The target was a DUF2622 domain-containing protein from Pseudomonas.

Target sequence: MANYMVRVEIFKADSEEYADLHKALEALGLKRTVQGDNGVLRMPPGTYYGASSLGTYELREKVKTIAAPFSYPADPSVFVSESSDWSGWLRLA

Starting nanobody, numbered sequentially along the chain: QVQLVESGGGLVQAGGSLRLSCAASGSTVSDNVTGWYRQAPGKQRELVAAIRRSGIIIYADSVKGRFTLSRDNAKNTVYLQMNSLKPEDTAVYYCNVLSDLLYWGQGTQVTVSS

Co-folded model of the target and the binder:
């Protein structure tokens, strides 16, 4: 079990499609929020954080598969990085 | 439990047609993003076609104009009509439902001979 930061860029999606993407990634354990000292904080757009038992390659492939239906005409961009520590200057969610 | 059963694969000559079916149970196809992916030997699984909850259908560039995705909500089934098949369409085709979890069928082999 490791923590990951995942950045996803999709193209020409409406607000419902972004909401569907967020919900699907949350099912993988990837949330647009992190727990800060004084509350739940909002990650920047297209940025997700969470724990997974998958390695970086497998997690990237699952995220790409989930995002593909929501990105047109370009394929989604997906970046996965294992995180041992984080620090942020983020707004409350 | 969500179950996806694909059918309709087989061997076909180039230029021919096949219709794939994916019958779903335990999940409603009209309430979820559903579609088809394929994987050829030695290649990564790639999107072929998907239908969003809005009803918008997305196709891979390589299949536009040749493949048509549709669904029958009464039968809880998604179809992929594949026309003008080419040898490069040879792959295992997987039905997919994206709900609270990512669900796959077992896959159905499509082989297009020259």
């Amino acid at each position: 079990m490791a923590n990951y930061m995942v950045r996803v860029e999709i193209f020409k999606a409406d607000s419902e499609e972004y909401a569907d993407l967020h919900k699907a990634l949350e099912a993988l354990g990837l949330k647009r929020t992190v727990q800060g000292d004084n509350g739940v904080l909002r990650m920047p757009p297209g940025t997700y954080y969470g724990a997974s038992s998958l390695g970086t390659y497998e997690l990237r492939e699952k995220v790409k598969t989930i995002a593909a239906p929501f990105s047109y005409p370009a394929d989604p961009s997906v970046f996965v990085s294992e995180s041992s520590d984080w620090s942020g200057w983020l707004r409350l969610a | 439990q969500v179950q996806l059963v694909e059918s309709g694969g087989g061997l076909v000559q180039a230029g021919g047609s096949l219709r794939l079916s994916c019958a779903a149970s335990g999940s409603t196809v009209s309430d979820n993003v559903t579609g088809w992916y394929r994987q050829a030997p030695g290649k990564q699984r790639e999107l072929v076609a998907a239908i969003r909850r809005s009803g918008i259908i997305i196709y891979a560039d390589s299949v536009k104009g040749r493949f048509t995705l549709s669904r029958d909500n009464a039968k809880n089934t998604v179809y992929l009509q594949m026309n003008s098949l080419k040898p490069e369409d040879t792959a295992v085709y997987y039905c997919n439902v994206l709900s609270d979890l990512l669900y796959w069928g077992q896959g159905t082999q499509v082989t297009v001979s020259s």

No binding measurements were used here; every structure and every effect is a prediction.

Trial 1 combined T34V and L102I. The binder's T34 had no consistent contact with the target, while L102, in CDR3, rested against the target's I66. The predicted verdict was improved binding, and this became the working design. V34 still made no regular contact, but I102 reached the target's A27 and L28 as well as I66. Elsewhere, binder L47 gained target P69 and binder L98 lost target A24. Isoleucine's branching may have suited this hydrophobic helical surface, although an indirect contribution from V34 could not be excluded.

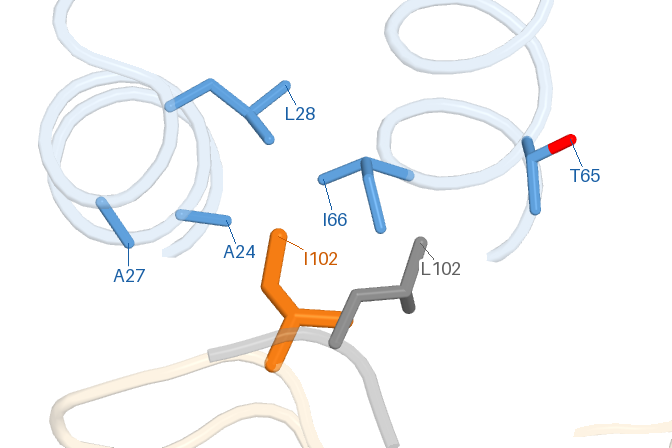
L102I beside target A24, A27, L28, T65 and I66, with the old side chain gray, the new one orange and target residues blue. In every panel, a dashed line is a polar contact in that particular model; only those that persist from model to model count as bonds in the text.

Trial 2 paired S54G with D100E. Binder S54 only grazed the target's E16, and D100 lay at the fringe of target K23 and A27. Following these mutations, the modelled complex showed severely impaired binding. No reliable binding mode emerged. Such light contacts did not explain the loss, though a change in loop conformation was possible.

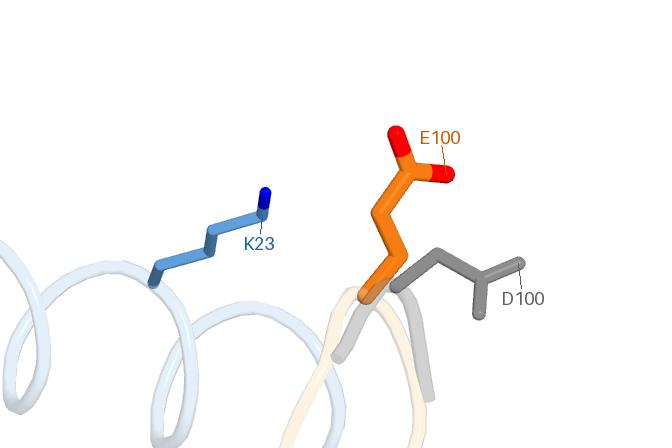
D100E near target K23, with the variant overlaid on the earlier design's pose.

Trial 3 made V33L and R53V. The binder's V33 sat against target P69 and F70, and R53, in CDR2, formed salt bridges with target E16 and D20. This variant was predicted to bind far less tightly than the working design, and it could not be placed with confidence. Valine cannot pair with acidic residues, and the longer leucine may have crowded the proline and phenylalanine.

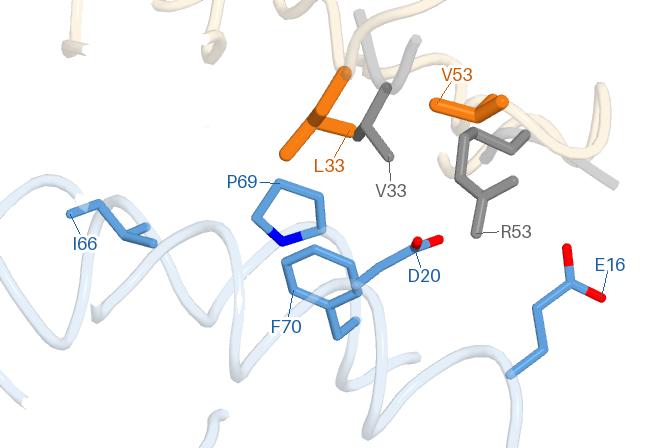
V33L and R53V with target E16, D20, I66, P69 and F70.

Trial 4 tried V33T and I102L, changing the binder residues that touched target P69 and F70, and target A27, L28 and I66, respectively. Predicted affinity fell sharply, and the binder's position became uncertain. Threonine added a hydroxyl beside a nonpolar patch, while leucine restored the starting residue at 102. Their separate effects could not be told apart.

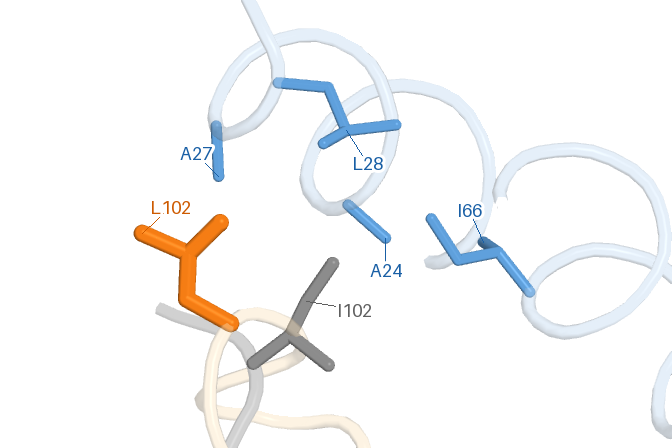
I102L with target A24, A27, L28 and I66.

Trial 5 introduced R53Y and L98I. Binder R53 was paired with the target's E16 and D20, and L98, in CDR3, lay against target I66 and F70. The mutations seemed to diminish predicted affinity. In a shifted pose, Y53 touched the target's D20, K23 and F70, and I98 kept only I66. Binder R52 also lost its packing against target E17. The tyrosine's new contacts probably did not make up for the missing salt bridges and the reduced contact at 98.

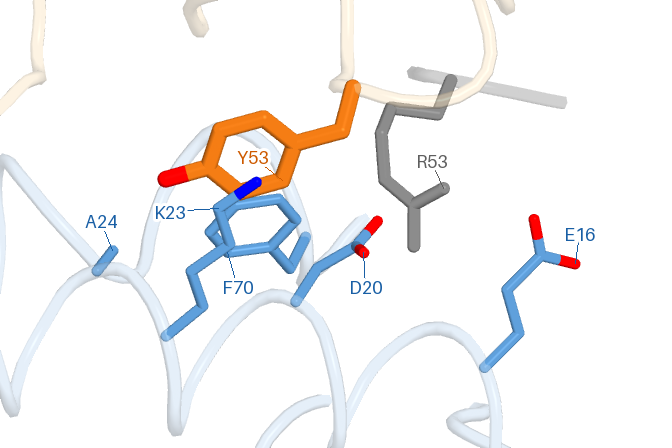
R53Y with target E16, D20, K23, A24 and F70.

Trial 6 combined A50F and R52V in CDR2. Binder A50 touched the target's P69. R52 lay along target E17 and F70, formed a salt bridge with E17, and hydrogen-bonded to the backbone of P69 and F70. The computed verdict was reduced binding. The binder adopted a different pose, with F50 against target I66 and P69, and V52 against P69 and F70. Nonpolar contact was apparently a poor substitute for arginine's polar bonds, and the bulky ring may have helped displace the binder.

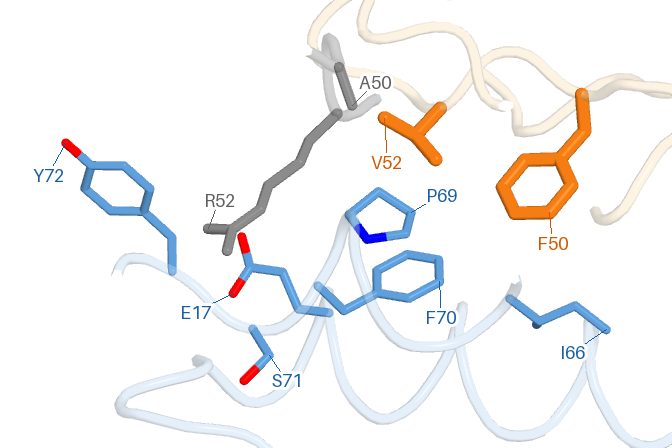
R52V and A50F with target E17, I66, P69, F70, S71 and Y72.

Trial 7 paired V33T with L98Y. The binder's V33 contacted target P69 and F70, and L98 contacted target I66 and F70. Following the change, the modelled complex showed greatly improved binding, and both mutations entered the working design. T33 kept valine's partners. Y98 spanned the target's A24, I66, P69 and F70 and hydrogen-bonded to the backbone of I66, while binder L101 gained target A27. A ring that filled this hydrophobic patch and also satisfied a backbone group was the likeliest explanation, though it was not tested alone. The result also showed that threonine at 33 could be tolerated, despite trial 4.

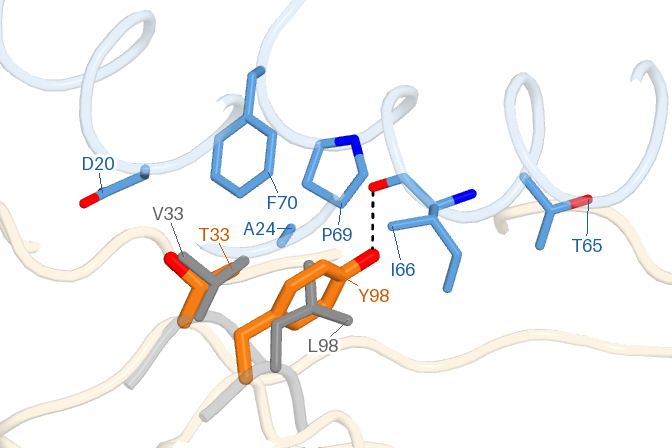
L98Y and V33T with target D20, A24, T65, I66, P69 and F70.

Trial 8 made R53Q and Y59R. Binder R53 still bridged to the target's E16 and D20, whereas Y59 only brushed target Y72. The variant was expected to bind much more weakly than the working design. Neither new residue held a lasting contact, and binder R52 lost its hydrogen bond to the target's P69 backbone. Glutamine is polar but neutral, so it probably could not replace a positive charge facing these carboxylates.

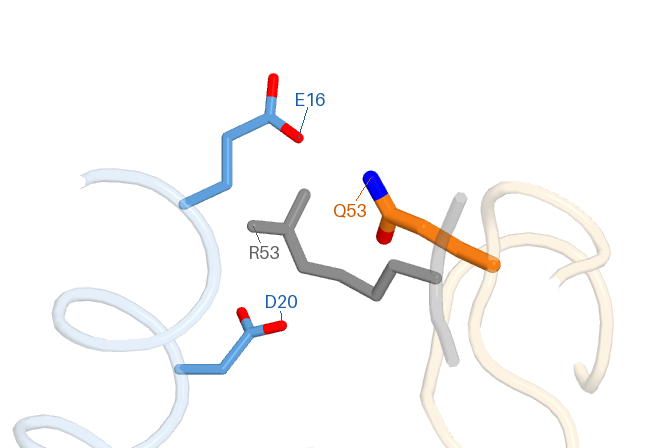
R53Q with target E16 and D20.

Trial 9 combined R53Q with I102E. The binder's R53 served the acidic pair, target E16 and D20, and I102 now rested on target A24, A27 and I66. Predicted affinity dropped steeply, with no dependable pose. Besides removing the arginine's charge, this variant put a carboxylate where a nonpolar surface had been covered, which would be expected to carry a desolvation cost.

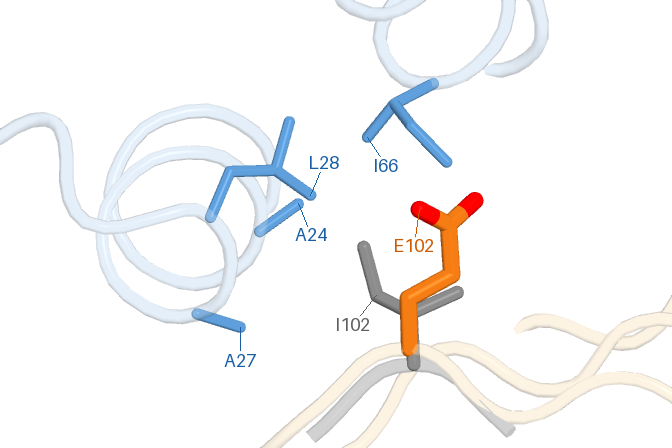
I102E with target A24, A27, L28 and I66, the variant overlaid on the earlier design's pose.

Trial 10 tried S99T and I102F. Binder S99 made only glancing contact with target K23, while I102 covered target A24, A27 and I66. These mutations seemed to cut predicted affinity drastically, leaving the binding mode unresolved. Phenylalanine is hydrophobic but may have been too large for the site, and threonine's branching could have disturbed CDR3.

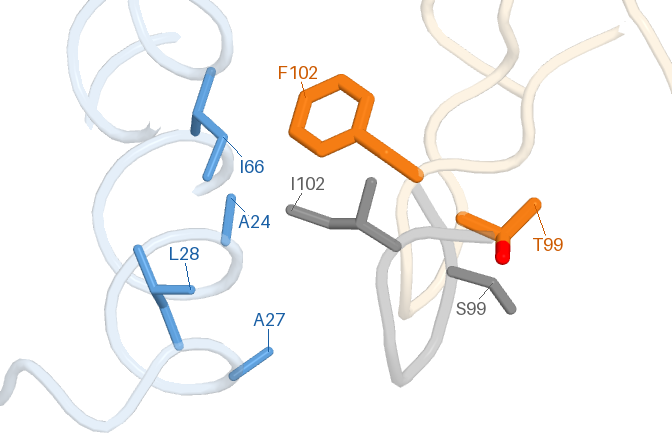
I102F and S99T with target A24, A27, L28 and I66.

Trial 11 introduced T33F and Y98V. The binder's T33 touched target P69 and F70, and Y98 covered both of those plus A24 and I66, bonding to the I66 backbone. The predicted verdict was greatly reduced binding, and no trustworthy complex was obtained. Moving the aromatic ring from 98 to 33 plausibly crowded one position and underfilled the other, and valine has no side-chain hydrogen bond to offer.

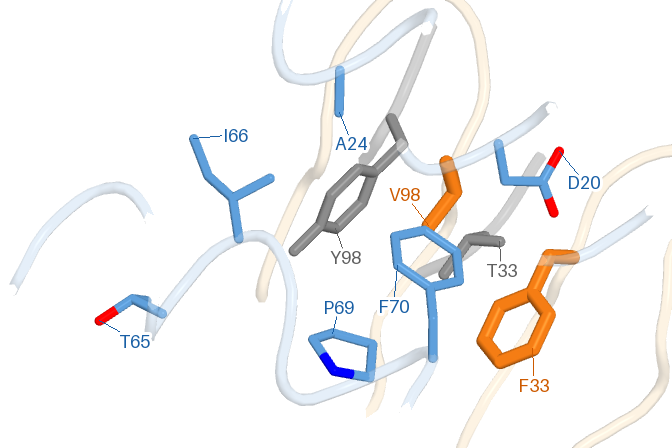
Y98V and T33F with target D20, A24, T65, I66, P69 and F70.

Trial 12 paired R53K with Y98S, altering the binder's salt bridges to target E16 and D20 and its tyrosine contact around target I66. Following these mutations, modelled binding was badly impaired and the placement was unreliable. Lysine retained the charge and serine retained a hydroxyl, but serine was probably too short to occupy the tyrosine's space, and lysine lacks arginine's broad bonding group.

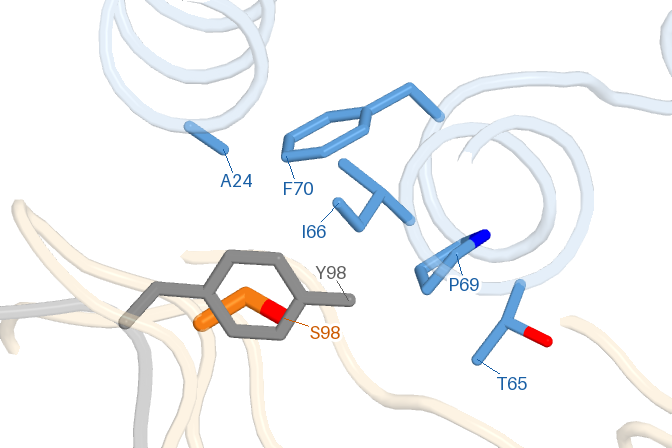
Y98S with target A24, T65, I66, P69 and F70.

Trial 13 made T28I and Y98H. Binder T28 had no regular partner on the target, while Y98 sat among target A24, I66, P69 and F70. The variant was predicted to bind far less tightly than the working design and gave no convincing pose. Histidine is smaller and more polar than tyrosine, so aromatic character alone may not have been enough. T28I could also have affected CDR1.

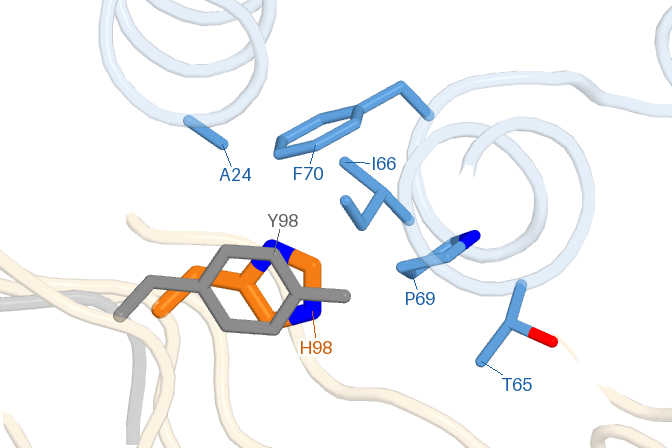
Y98H with target A24, T65, I66, P69 and F70.

Trial 14 combined R52Y and R53N. Together, these binder arginines formed salt bridges with the target's E16, E17 and D20, and R52 also touched target F70 and bonded to the P69 backbone. Predicted affinity went down heavily, and the binder had no well-defined position. Two neutral replacements probably left this acidic stretch of helix without a complementary charge.

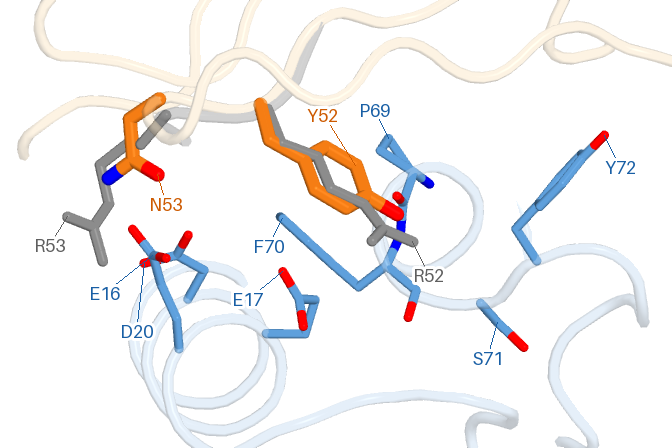
R52Y and R53N with target E16, E17, D20, P69, F70, S71 and Y72, the variant overlaid on the earlier design's pose.

Trial 15 tried I58V and I102L. The binder's I58 leaned on target Y72, and I102 on target A24, A27 and I66. The pair seemed to diminish predicted affinity greatly. V58 kept Y72, and L102 kept A24 and I66 but not A27. Binder K64 lost its hold on target Y72 and binder T33 lost target P69, although binder R52 gained hydrogen bonds to the backbone of target K12 and F70. Slightly poorer fit at several places may have added up, but the contacts only partly explained so large a drop.

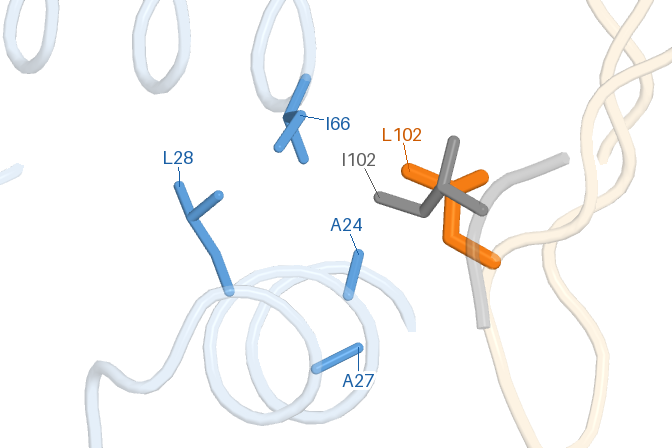
I102L with target A24, A27, L28 and I66.

Trial 16 introduced R53K and D100S. Binder R53 paired with both target E16 and D20, and D100 skimmed target K23 and A27. The computed verdict was much weaker binding. K53 still touched E16 but formed a salt bridge only with D20. S100 had no persistent contact, and binder L101 and I102 both lost target A27. Lysine apparently spanned the acids less well than arginine, and D100 may have helped keep CDR3 in position.

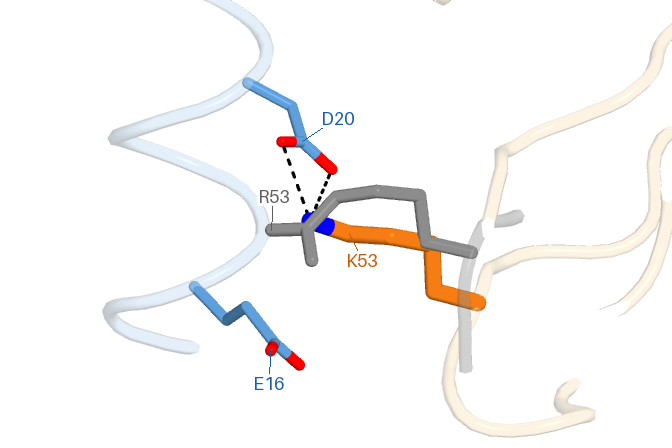
R53K with target E16 and D20.

Trial 17 paired R53S with L101N. The binder's R53 engaged target E16 and D20, and L101 lay against target A27. Following the mutations, the modelled complex showed strongly impaired binding. S53 scarcely reached D20, N101 only grazed A27, and binder K64 lost target Y72. Serine presumably lacked both reach and charge, while asparagine was a poor match for alanine's methyl group.

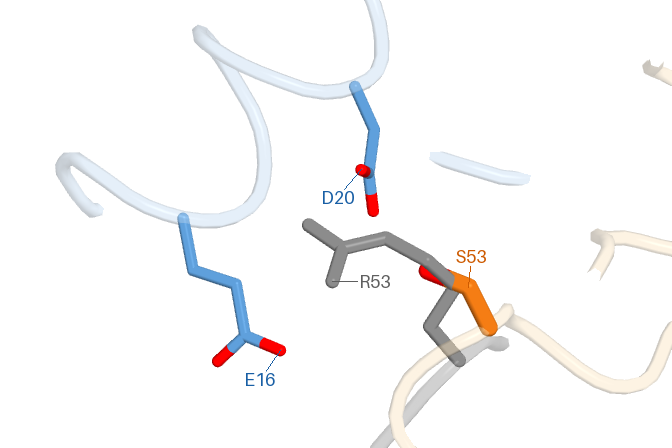
R53S with target E16 and D20.

Trial 18 made Y98N and I102L. Binder Y98 covered target A24, I66, P69 and F70, with I102 alongside on A24, A27 and I66. This variant was expected to bind much less tightly than the working design. N98 preserved the hydrogen bond to the target's I66 backbone but otherwise touched only F70, and L102 moved onto target A27 and L28. Binder Y37 lost its bond to the target's T65 backbone, and binder K64 lost target Y72. The hydrogen bond at 98 was apparently insufficient without the surrounding hydrophobic contact.

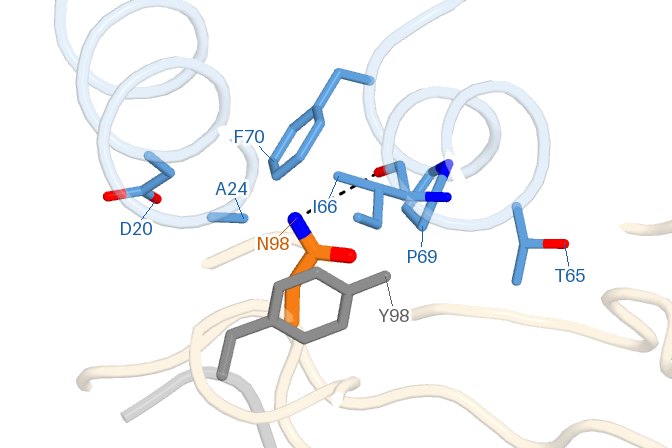
Y98N with target D20, A24, T65, I66, P69 and F70.

The best design overall came from trial 7 and carried V33T, T34V, L98Y and L102I. It had a confidently modelled interface and was predicted to bind far better than the starting nanobody.

Final sequence: QVQLVESGGGLVQAGGSLRLSCAASGSTVSDNTVGWYRQAPGKQRELVAAIRRSGIIIYADSVKGRFTLSRDNAKNTVYLQMNSLKPEDTAVYYCNVYSDLIYWGQGTQVTVSS

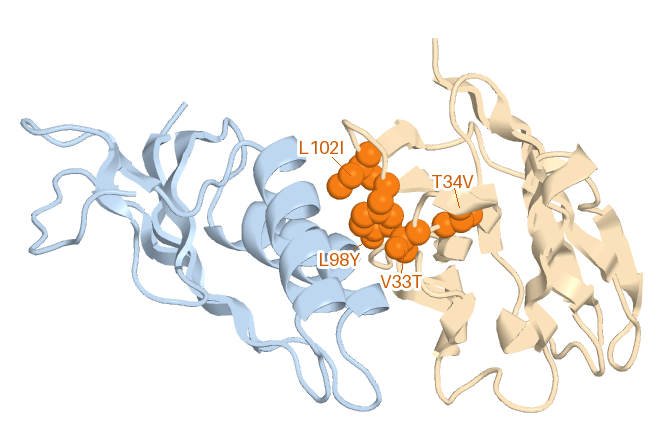
The final complex, with the target pale blue, the binder pale orange and side chains that differ from the start shown as orange spheres.

Because mutations came in pairs, preferences at individual positions remain inferences. The predictions favored a binder that covered the target's hydrophobic patch of A24, A27, I66, P69 and F70 while supplying positive charge to E16, E17 and D20. On the binder, that meant tyrosine at 98 for broad contact plus a backbone hydrogen bond, isoleucine at 102 with leucine at 101 beside it, and arginines at 52 and 53. Compact residues at 33 and 50 suited the target's P69. Binder Y37, Q44, R45 and L47 supported the interface along target E61, T65, A68 and P69, while binder I58 and K64 held target Y72.

The predictions disfavored variants that replaced either arginine, even with lysine at 53, shrank the side chain at 98, added bulk at 33 or 50, or put leucine, phenylalanine or glutamate at 102. Binder D100 also looked worth keeping, since both variants that changed it fared badly despite its faint contact with the target.